# An antibody Fv at the surface of a bacterial 8-oxo-dGTP diphosphatase

The starting design is an antibody Fv modelled across a group of strands and a neighbouring helix of a bacterial 8-oxo-dGTP diphosphatase. Every structure and effect described here is computed, and none rests on measurement.

Target sequence: MEQANQRPIRVVAGLIFHDRRLLACQRHAGATFPLKWEFPGGKVENGESDLDALRRELKEELGIDVHDAELISAYEHSYNGGPRVSLCFYNVKSFHGEATNLVFQQISWEKVTDLGSLDFLEGDRRLIEQLLASDGEAPSDVERGR

Starting design: VH: QVQLQESGPGLVKPSETLSLTCTVSGFSVSNKDLHWVRQAPGKGLEWLGVILYSGKTDYNTPFTSRLTISVDTSKNQFSLKLSSVTAADTAVYYCARLNPVDRDHWGQGTLVTVSS VL: EIVLTQSPDFQSVTPKEKVTITCRASQSVVPALHWYQQKPDQSPKLLIKHVSTLESGIPSRFSGSGSGTDFTLTINSLEAEDAATYYCQQYFTLLLTFGQGTKLEIK

Predicted starting complex, target first:
Amino acid sequence: MEQANQRPIRVVAGLIFHDRRLLACQRHAGATFPLKWEFPGGKVENGESDLDALRRELKEELGIDVHDAELISAYEHSYNGGPRVSLCFYNVKSFHGEATNLVFQQISWEKVTDLGSLDFLEGDRRLIEQLLASDGEAPSDVERGR
Amino acid sequence: QVQLQESGPGLVKPSETLSLTCTVSGFSVSNKDLHWVRQAPGKGLEWLGVILYSGKTDYNTPFTSRLTISVDTSKNQFSLKLSSVTAADTAVYYCARLNPVDRDHWGQGTLVTVSS
Amino acid sequence: EIVLTQSPDFQSVTPKEKVTITCRASQSVVPALHWYQQKPDQSPKLLIKHVSTLESGIPSRFSGSGSGTDFTLTINSLEAEDAATYYCQQYFTLLLTFGQGTKLEIK
């Protein structure tokens, strides 16, 4: 068994800031981890870069075309004893379009200080703790193209 | 302006407890992840442990039985206690605020010598 | 525990040389790897975060690269002020680890 040597599944997630609020997304009631909150994103597919995966996922989930994003944190997590996941969190620095809920139960613009009141996926909780423990030098507000 | 400063005895006898304090300014110890790192003379950096903003601690494996990291919010300080020291614990000790989403902040370091 | 092994341990270098330092991790940590510089009698200073992102104020002659378990710090056109010890450090887990260090000295 090569589980100790197996590369973790790579997942990208986008942090989208607007007016000092961060976009949080609630999983659909019919999905796995129903009604849990998350940052939007998904698995990096074979042959994709992180940015390509982020662009694809955010287009599918929110209808936006991401132009630029910057990695701000990454770590390993294992959901319910499943495969290891490498979670990579990107500040979305610029995009075109308007974030529209295409797949989620709901989406909400939240102050970072209020994120602890939402029932986030366990894998995202460490990032939220990192944001709460920061000096308020959270990633810059996103720039929107028209 | 964020600053961290280590203080404590520079000389500790074997088998005693090494006790250091990090005094911080420009932020509150109660809502940051706070680390201790040491460096033996002529050697590399060794991470000792962290007290997370939540108050949870996590210690490097060789130190789990000897190390305590704690916070004093009234003095805006956090501290390290390392029990049962030997000459191998002689090092420069650094306090640091480390967070991947943030800038690094390190103290200047303080040398602690363990000697009879 | 994630072990980081650097190479070389020591290198004597001439100004304007290109210098390459490597770091190998015992398991994949990409992209959660930082590079630190420590000059004599100073605290460690973060140079490069997340494998390849230069920290604010760091000269562009420094660069980082790597994937999986193999990472590289490069100094293009070394300057005398770059005499220091360099450490890789992973933050992939809460149990942080450092490489053993690479000392650069100027001839």

Numbering runs sequentially along each chain and follows no antibody scheme. Binder residues carry the prefix VH or VL, and residues without a prefix belong to the target.

VH covers the target's C-terminal helix and the loop after it. VH K32 and VH Y53 meet the helix around A133, while CDR-H3 gathers around Q130 and reaches the acidic D135. VL lies mainly on the strands, where VL H50 hydrogen-bonds to the backbone of I72 and VL F92 rests against Y75, E76 and S86. Each variant is compared with the reference, the best design up to that point.

## CDR-H3 against the helix

VH P100S replaces a proline that rests on Q130 with a small polar residue. The result is a large predicted loss, and the variant cannot be placed reliably on the target. Proline restricts the backbone, so it may hold the loop in shape as well as supply a nonpolar surface.

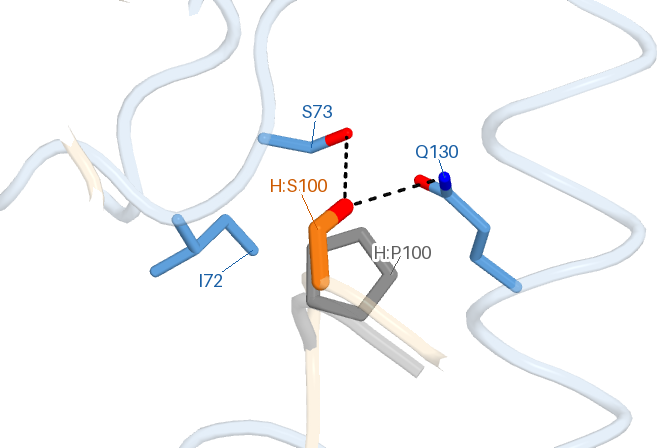
VH P100S is shown with I72, S73 and Q130, with the old side chain in gray, the new one in orange and target residues in blue. Throughout, dashed lines are the polar contacts of just the one model drawn; the description keeps to bonds found in a majority of the models.

VH N99S shortens the adjacent asparagine, which lies against Q130 and hydrogen-bonds to its backbone. Predicted binding is much weaker, with no dependable model of the complex. Serine can also form hydrogen bonds, but it is probably too short to make this one.

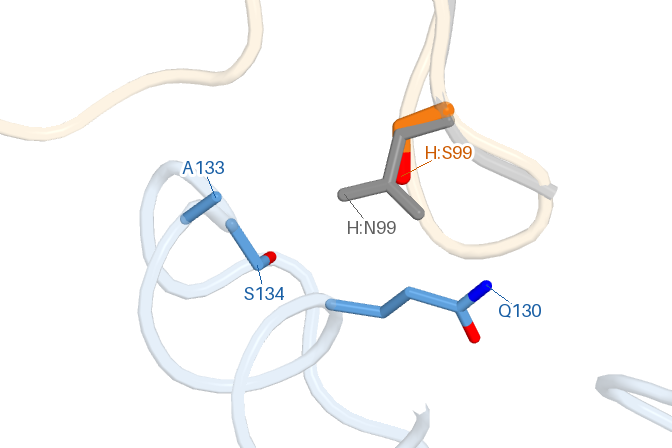
VH N99S is shown with Q130, A133 and S134.

## CDR-L1 on the strands

VL P31L puts a larger, more flexible side chain in place of a proline that contacts L71, A74 and C88. Predicted affinity increases, and this variant becomes the reference. The leucine keeps only the contact with L71, and VL F92 loses its contact with S86, so the contacts do not explain the gain. A better hydrophobic fit to L71 or a more relaxed loop backbone is possible.

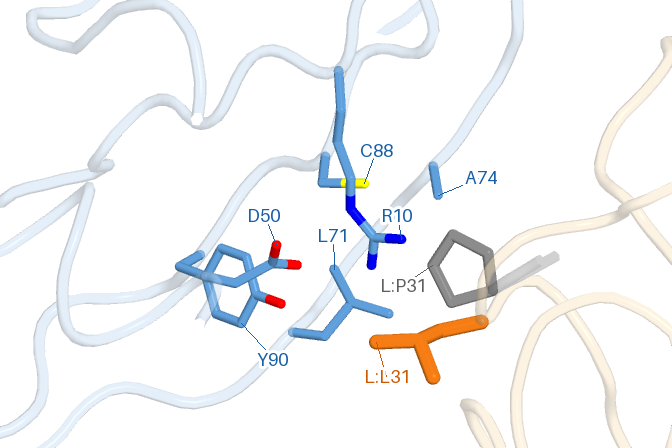
VL P31L is shown with R10, D50, L71, A74, C88 and Y90.

VL A32W exchanges an alanine that sits against A74 for tryptophan. The calculation strongly disfavors it and yields no convincing bound arrangement. Where two alanines meet, the backbones lie close together, and there is probably no room for an indole ring.

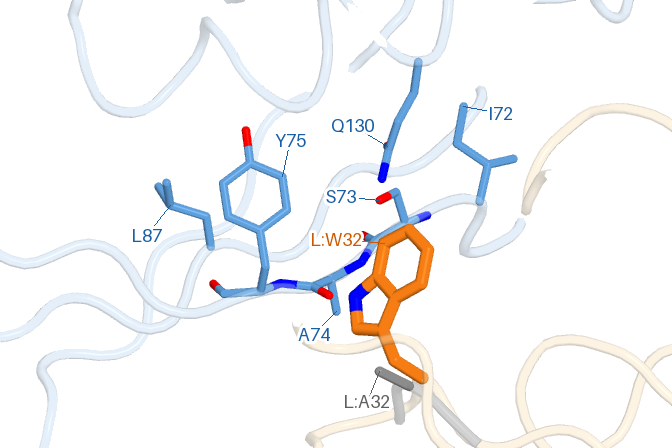
VL A32W is laid onto the reference pose beside I72, S73, A74, Y75, L87 and Q130.

## Polar side chains in CDR-H3 and CDR-L3

VH N99S is next made in the reference carrying VL P31L, where the asparagine still touches Q130 and bonds to its backbone. The predicted loss is again large, and the placement of the Fv is uncertain. The change in CDR-L1 evidently does not relieve the dependence on this asparagine.

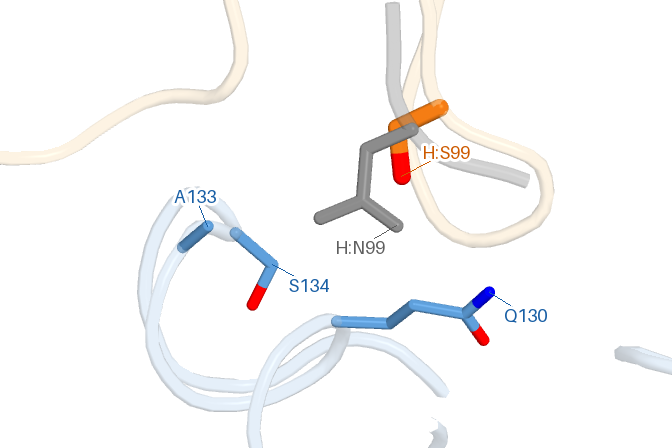
VH N99S is shown again with Q130, A133 and S134.

VL Y91F removes the hydroxyl from a CDR-L3 tyrosine that only grazes L71, I72, S73, A74 and R126. Predicted affinity decreases sharply. The phenylalanine retains faint contact with A74 and R126 alone. Such marginal contacts hardly account for so large an effect, although the hydroxyl may help position the ring or suit a partly polar environment.

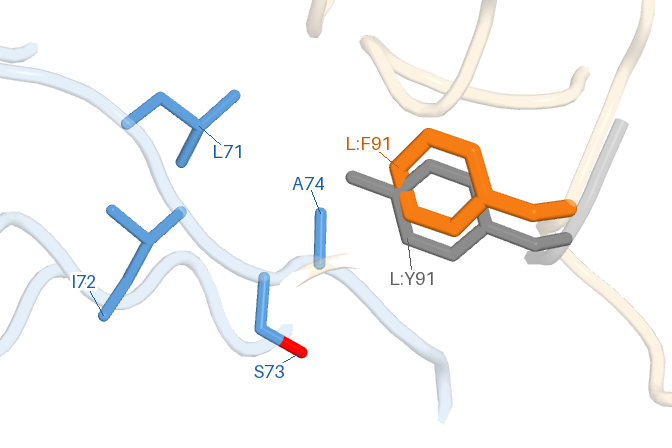
VL Y91F is shown with L71, I72, S73 and A74.

VH R97M substitutes an uncharged side chain for the arginine at the base of CDR-H3, which touches D135 and forms a salt bridge with it. Predicted binding is essentially unchanged, and the reference is kept. Methionine makes no lasting contact with the target, which suggests that the salt bridge contributes little overall. Charge pairs often repay little more than the cost of shedding water.

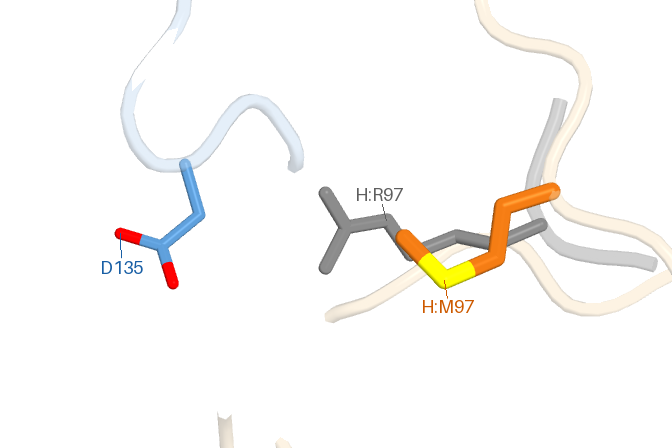
VH R97M is shown with D135.

VH N99D turns the amide that bonds to the Q130 backbone into a carboxylate of nearly the same shape. This mutation is predicted to diminish binding greatly, and no trustworthy complex emerges. Aspartate cannot donate a side-chain hydrogen bond, and its charge would face the carbonyl-rich end of the helix. Together with the serine result, this suggests that the position needs both reach and a donor group.

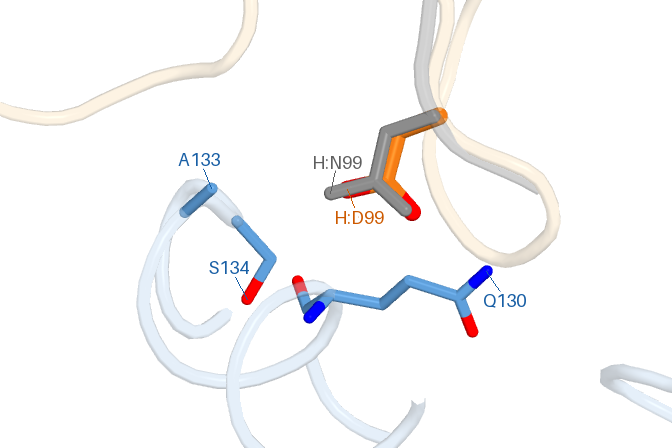
VH N99D is laid onto the reference pose beside Q130, A133 and S134.

## From the strand edge to the acidic loop

VH V101I adds a carbon to a CDR-H3 valine lodged between I72 on the strand and Q130 and L131 on the helix. It gives a predicted gain and joins VL P31L in the reference. Isoleucine keeps the valine's partners and also reaches S134. Elsewhere, VH K32 gains contact with S134 and a hydrogen bond to its backbone, and VL V30 meets S86, while VH N99 no longer packs against Q130. Fuller occupation of the largely hydrophobic space between strand and helix is the likely benefit.

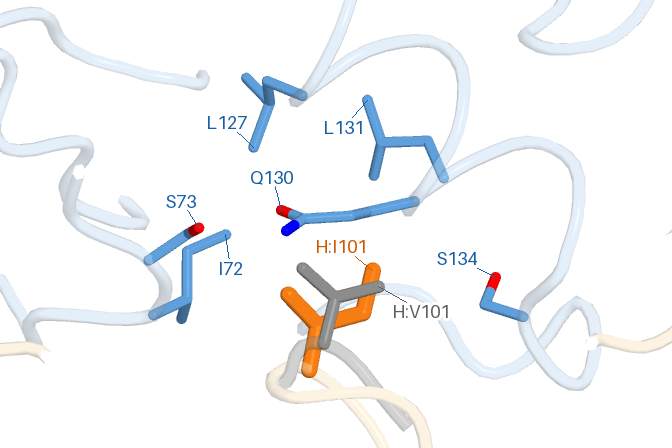
VH V101I is shown with I72, S73, L127, Q130, L131 and S134.

VH R97D reverses the charge of the arginine paired with D135. Predicted binding is far weaker, and the Fv finds no well-defined position. Since methionine is tolerated here, the missing salt bridge is an unlikely cause. More plausibly, aspartate repels D135 or disturbs the base of the loop.

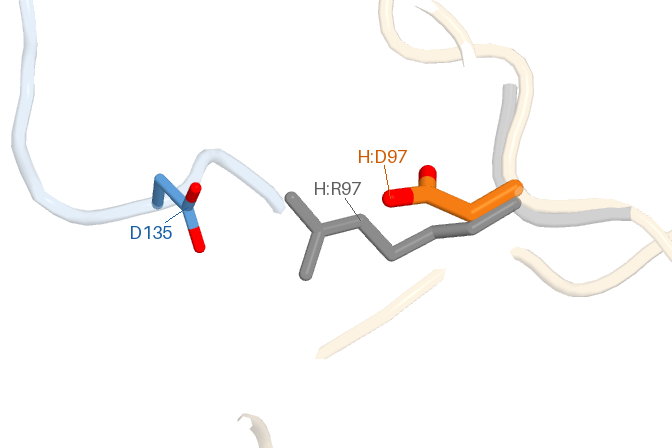
VH R97D is laid onto the reference pose beside D135.

VH D102P replaces a CDR-H3 aspartate that touches S134 and hydrogen-bonds to the backbone of D135, close to that residue's own negative charge. A large predicted loss follows, with no model reliable enough to show new contacts. Proline removes the charge, but it also lacks a backbone NH and may force a conformation the loop cannot accommodate.

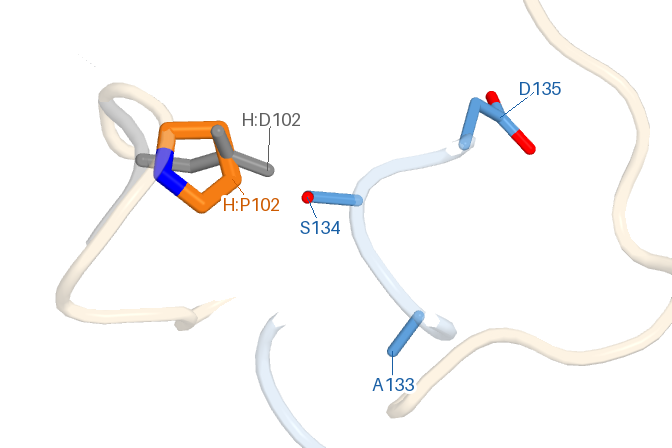
VH D102P is shown with A133, S134 and D135.

VL Y91N puts a small amide in place of the tyrosine, which in this reference brushes I72, S73, A74 and R126. The variant is disfavored by the calculation. Asparagine only skims A74, and the surrounding contacts shift. VL F92 gains a backbone-to-backbone hydrogen bond with E76 and contact with S86, but loses its backbone hydrogen bond to R126. VL V30 leaves S86, and VH K32 stops packing against S134. The penalty is milder than that of phenylalanine against its own reference, which may mean that polarity matters here.

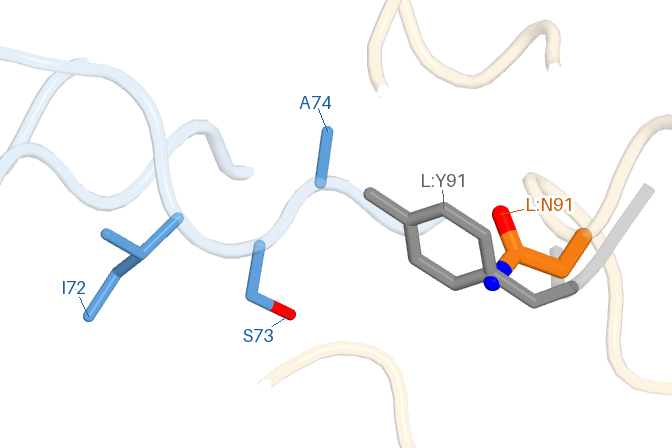
VL Y91N is shown with I72, S73 and A74.

VH D102A trims the aspartate lying against S134 to a methyl group, removing both its hydrogen bond to the D135 backbone and its charge. Predicted affinity increases greatly, and the mutation is carried into the reference. Alanine rests against S134 and E137, while the neighbouring VH R103 gains a salt bridge and a backbone hydrogen bond with E137. VH N99 packs against Q130 again, although VH K32 loses its hold on S134 and its packing against D135. The likely explanation is that alanine relieves repulsion from the acidic loop without the backbone constraint of proline.

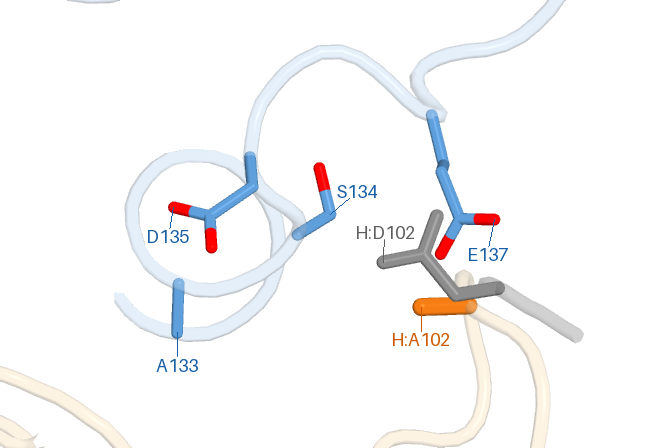
VH D102A is shown with A133, S134, D135 and E137.

## The rim of the interface

VH R103H alters the arginine that engages E137 through a salt bridge and a backbone hydrogen bond. Predicted affinity stays about level, so the reference retains arginine. Histidine preserves the backbone bond and lies against E137 without the salt bridge. The main-chain interaction may therefore matter more than the charge.

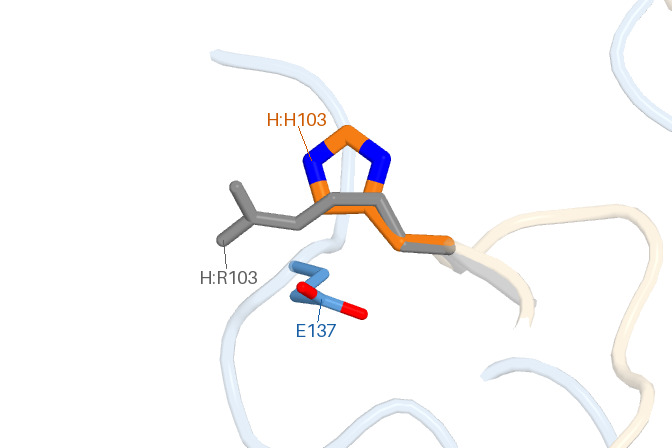
VH R103H is shown with E137.

VH N31L places a hydrophobic residue in CDR-H1, where the asparagine makes only glancing contact with A133. There is no appreciable predicted gain or loss, and the reference stands. Leucine touches A133 just as lightly, probably because the position is too remote to bury much surface.

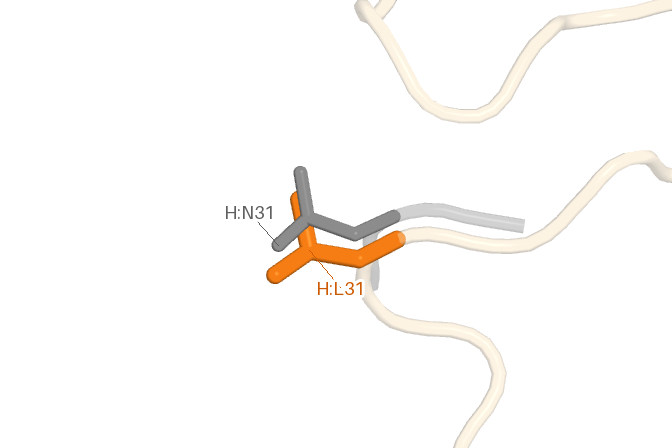
VH N31L is shown with no target residue near enough to be drawn.

VL V30I enlarges a CDR-L1 valine that leans on R10. Predicted binding is weaker, and the valine is retained. Isoleucine keeps R10 and adds S86 and C88, so lost contacts are not the explanation. The extra bulk may crowd the strands or displace the loop.

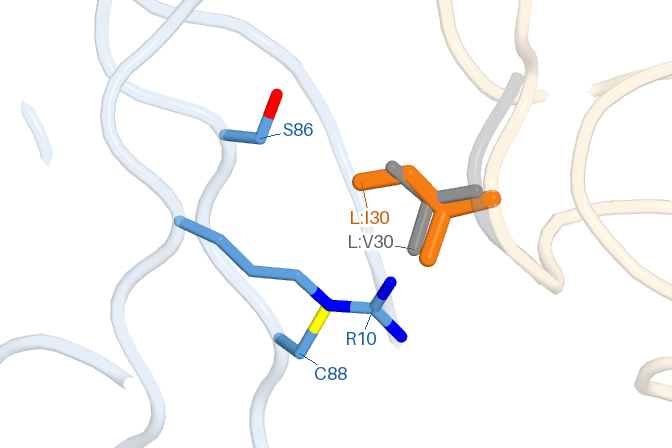
VL V30I is shown with R10, S86 and C88.

## The interface as a whole

The best design of the series combines VL P31L, VH V101I and VH D102A. Its predicted binding is much stronger than that of the starting design, and its interface is modelled with confidence.

Final design: VH: QVQLQESGPGLVKPSETLSLTCTVSGFSVSNKDLHWVRQAPGKGLEWLGVILYSGKTDYNTPFTSRLTISVDTSKNQFSLKLSSVTAADTAVYYCARLNPIARDHWGQGTLVTVSS VL: EIVLTQSPDFQSVTPKEKVTITCRASQSVVLALHWYQQKPDQSPKLLIKHVSTLESGIPSRFSGSGSGTDFTLTINSLEAEDAATYYCQQYFTLLLTFGQGTKLEIK

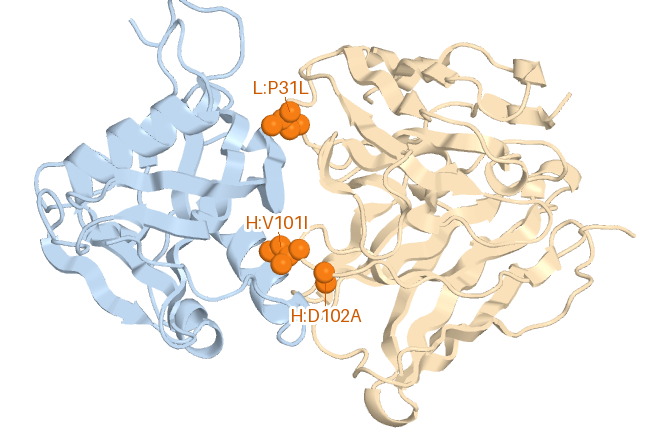
The final complex is shown with the target in pale blue, the binder in pale orange and the side chains that differ from the start as orange spheres.

The predictions favor a binder whose CDR-H3 fits closely around the end of the target helix. That means asparagine at VH 99 for the Q130 backbone, proline at VH 100, and isoleucine at VH 101 between I72 and L131. At VH 102 they favor a small, neutral residue that leaves the backbone unconstrained. VH 97 and VH 103 can each give up a salt bridge at little predicted cost, and VH 31 accepts asparagine or leucine.

On the strands, the predictions favor valine at VL 30, leucine at VL 31, alanine at VL 32 and tyrosine at VL 91. VH K32, VH Y53, VL H50, VL F92 and VL L94 also line the modelled interface, but no variant tests them. The changes to avoid are negative charge at VH 97, VH 99 or VH 102, serine at VH 99 or VH 100, proline at VH 102, added bulk at VL 30 or VL 32, and removal of the hydroxyl at VL 91.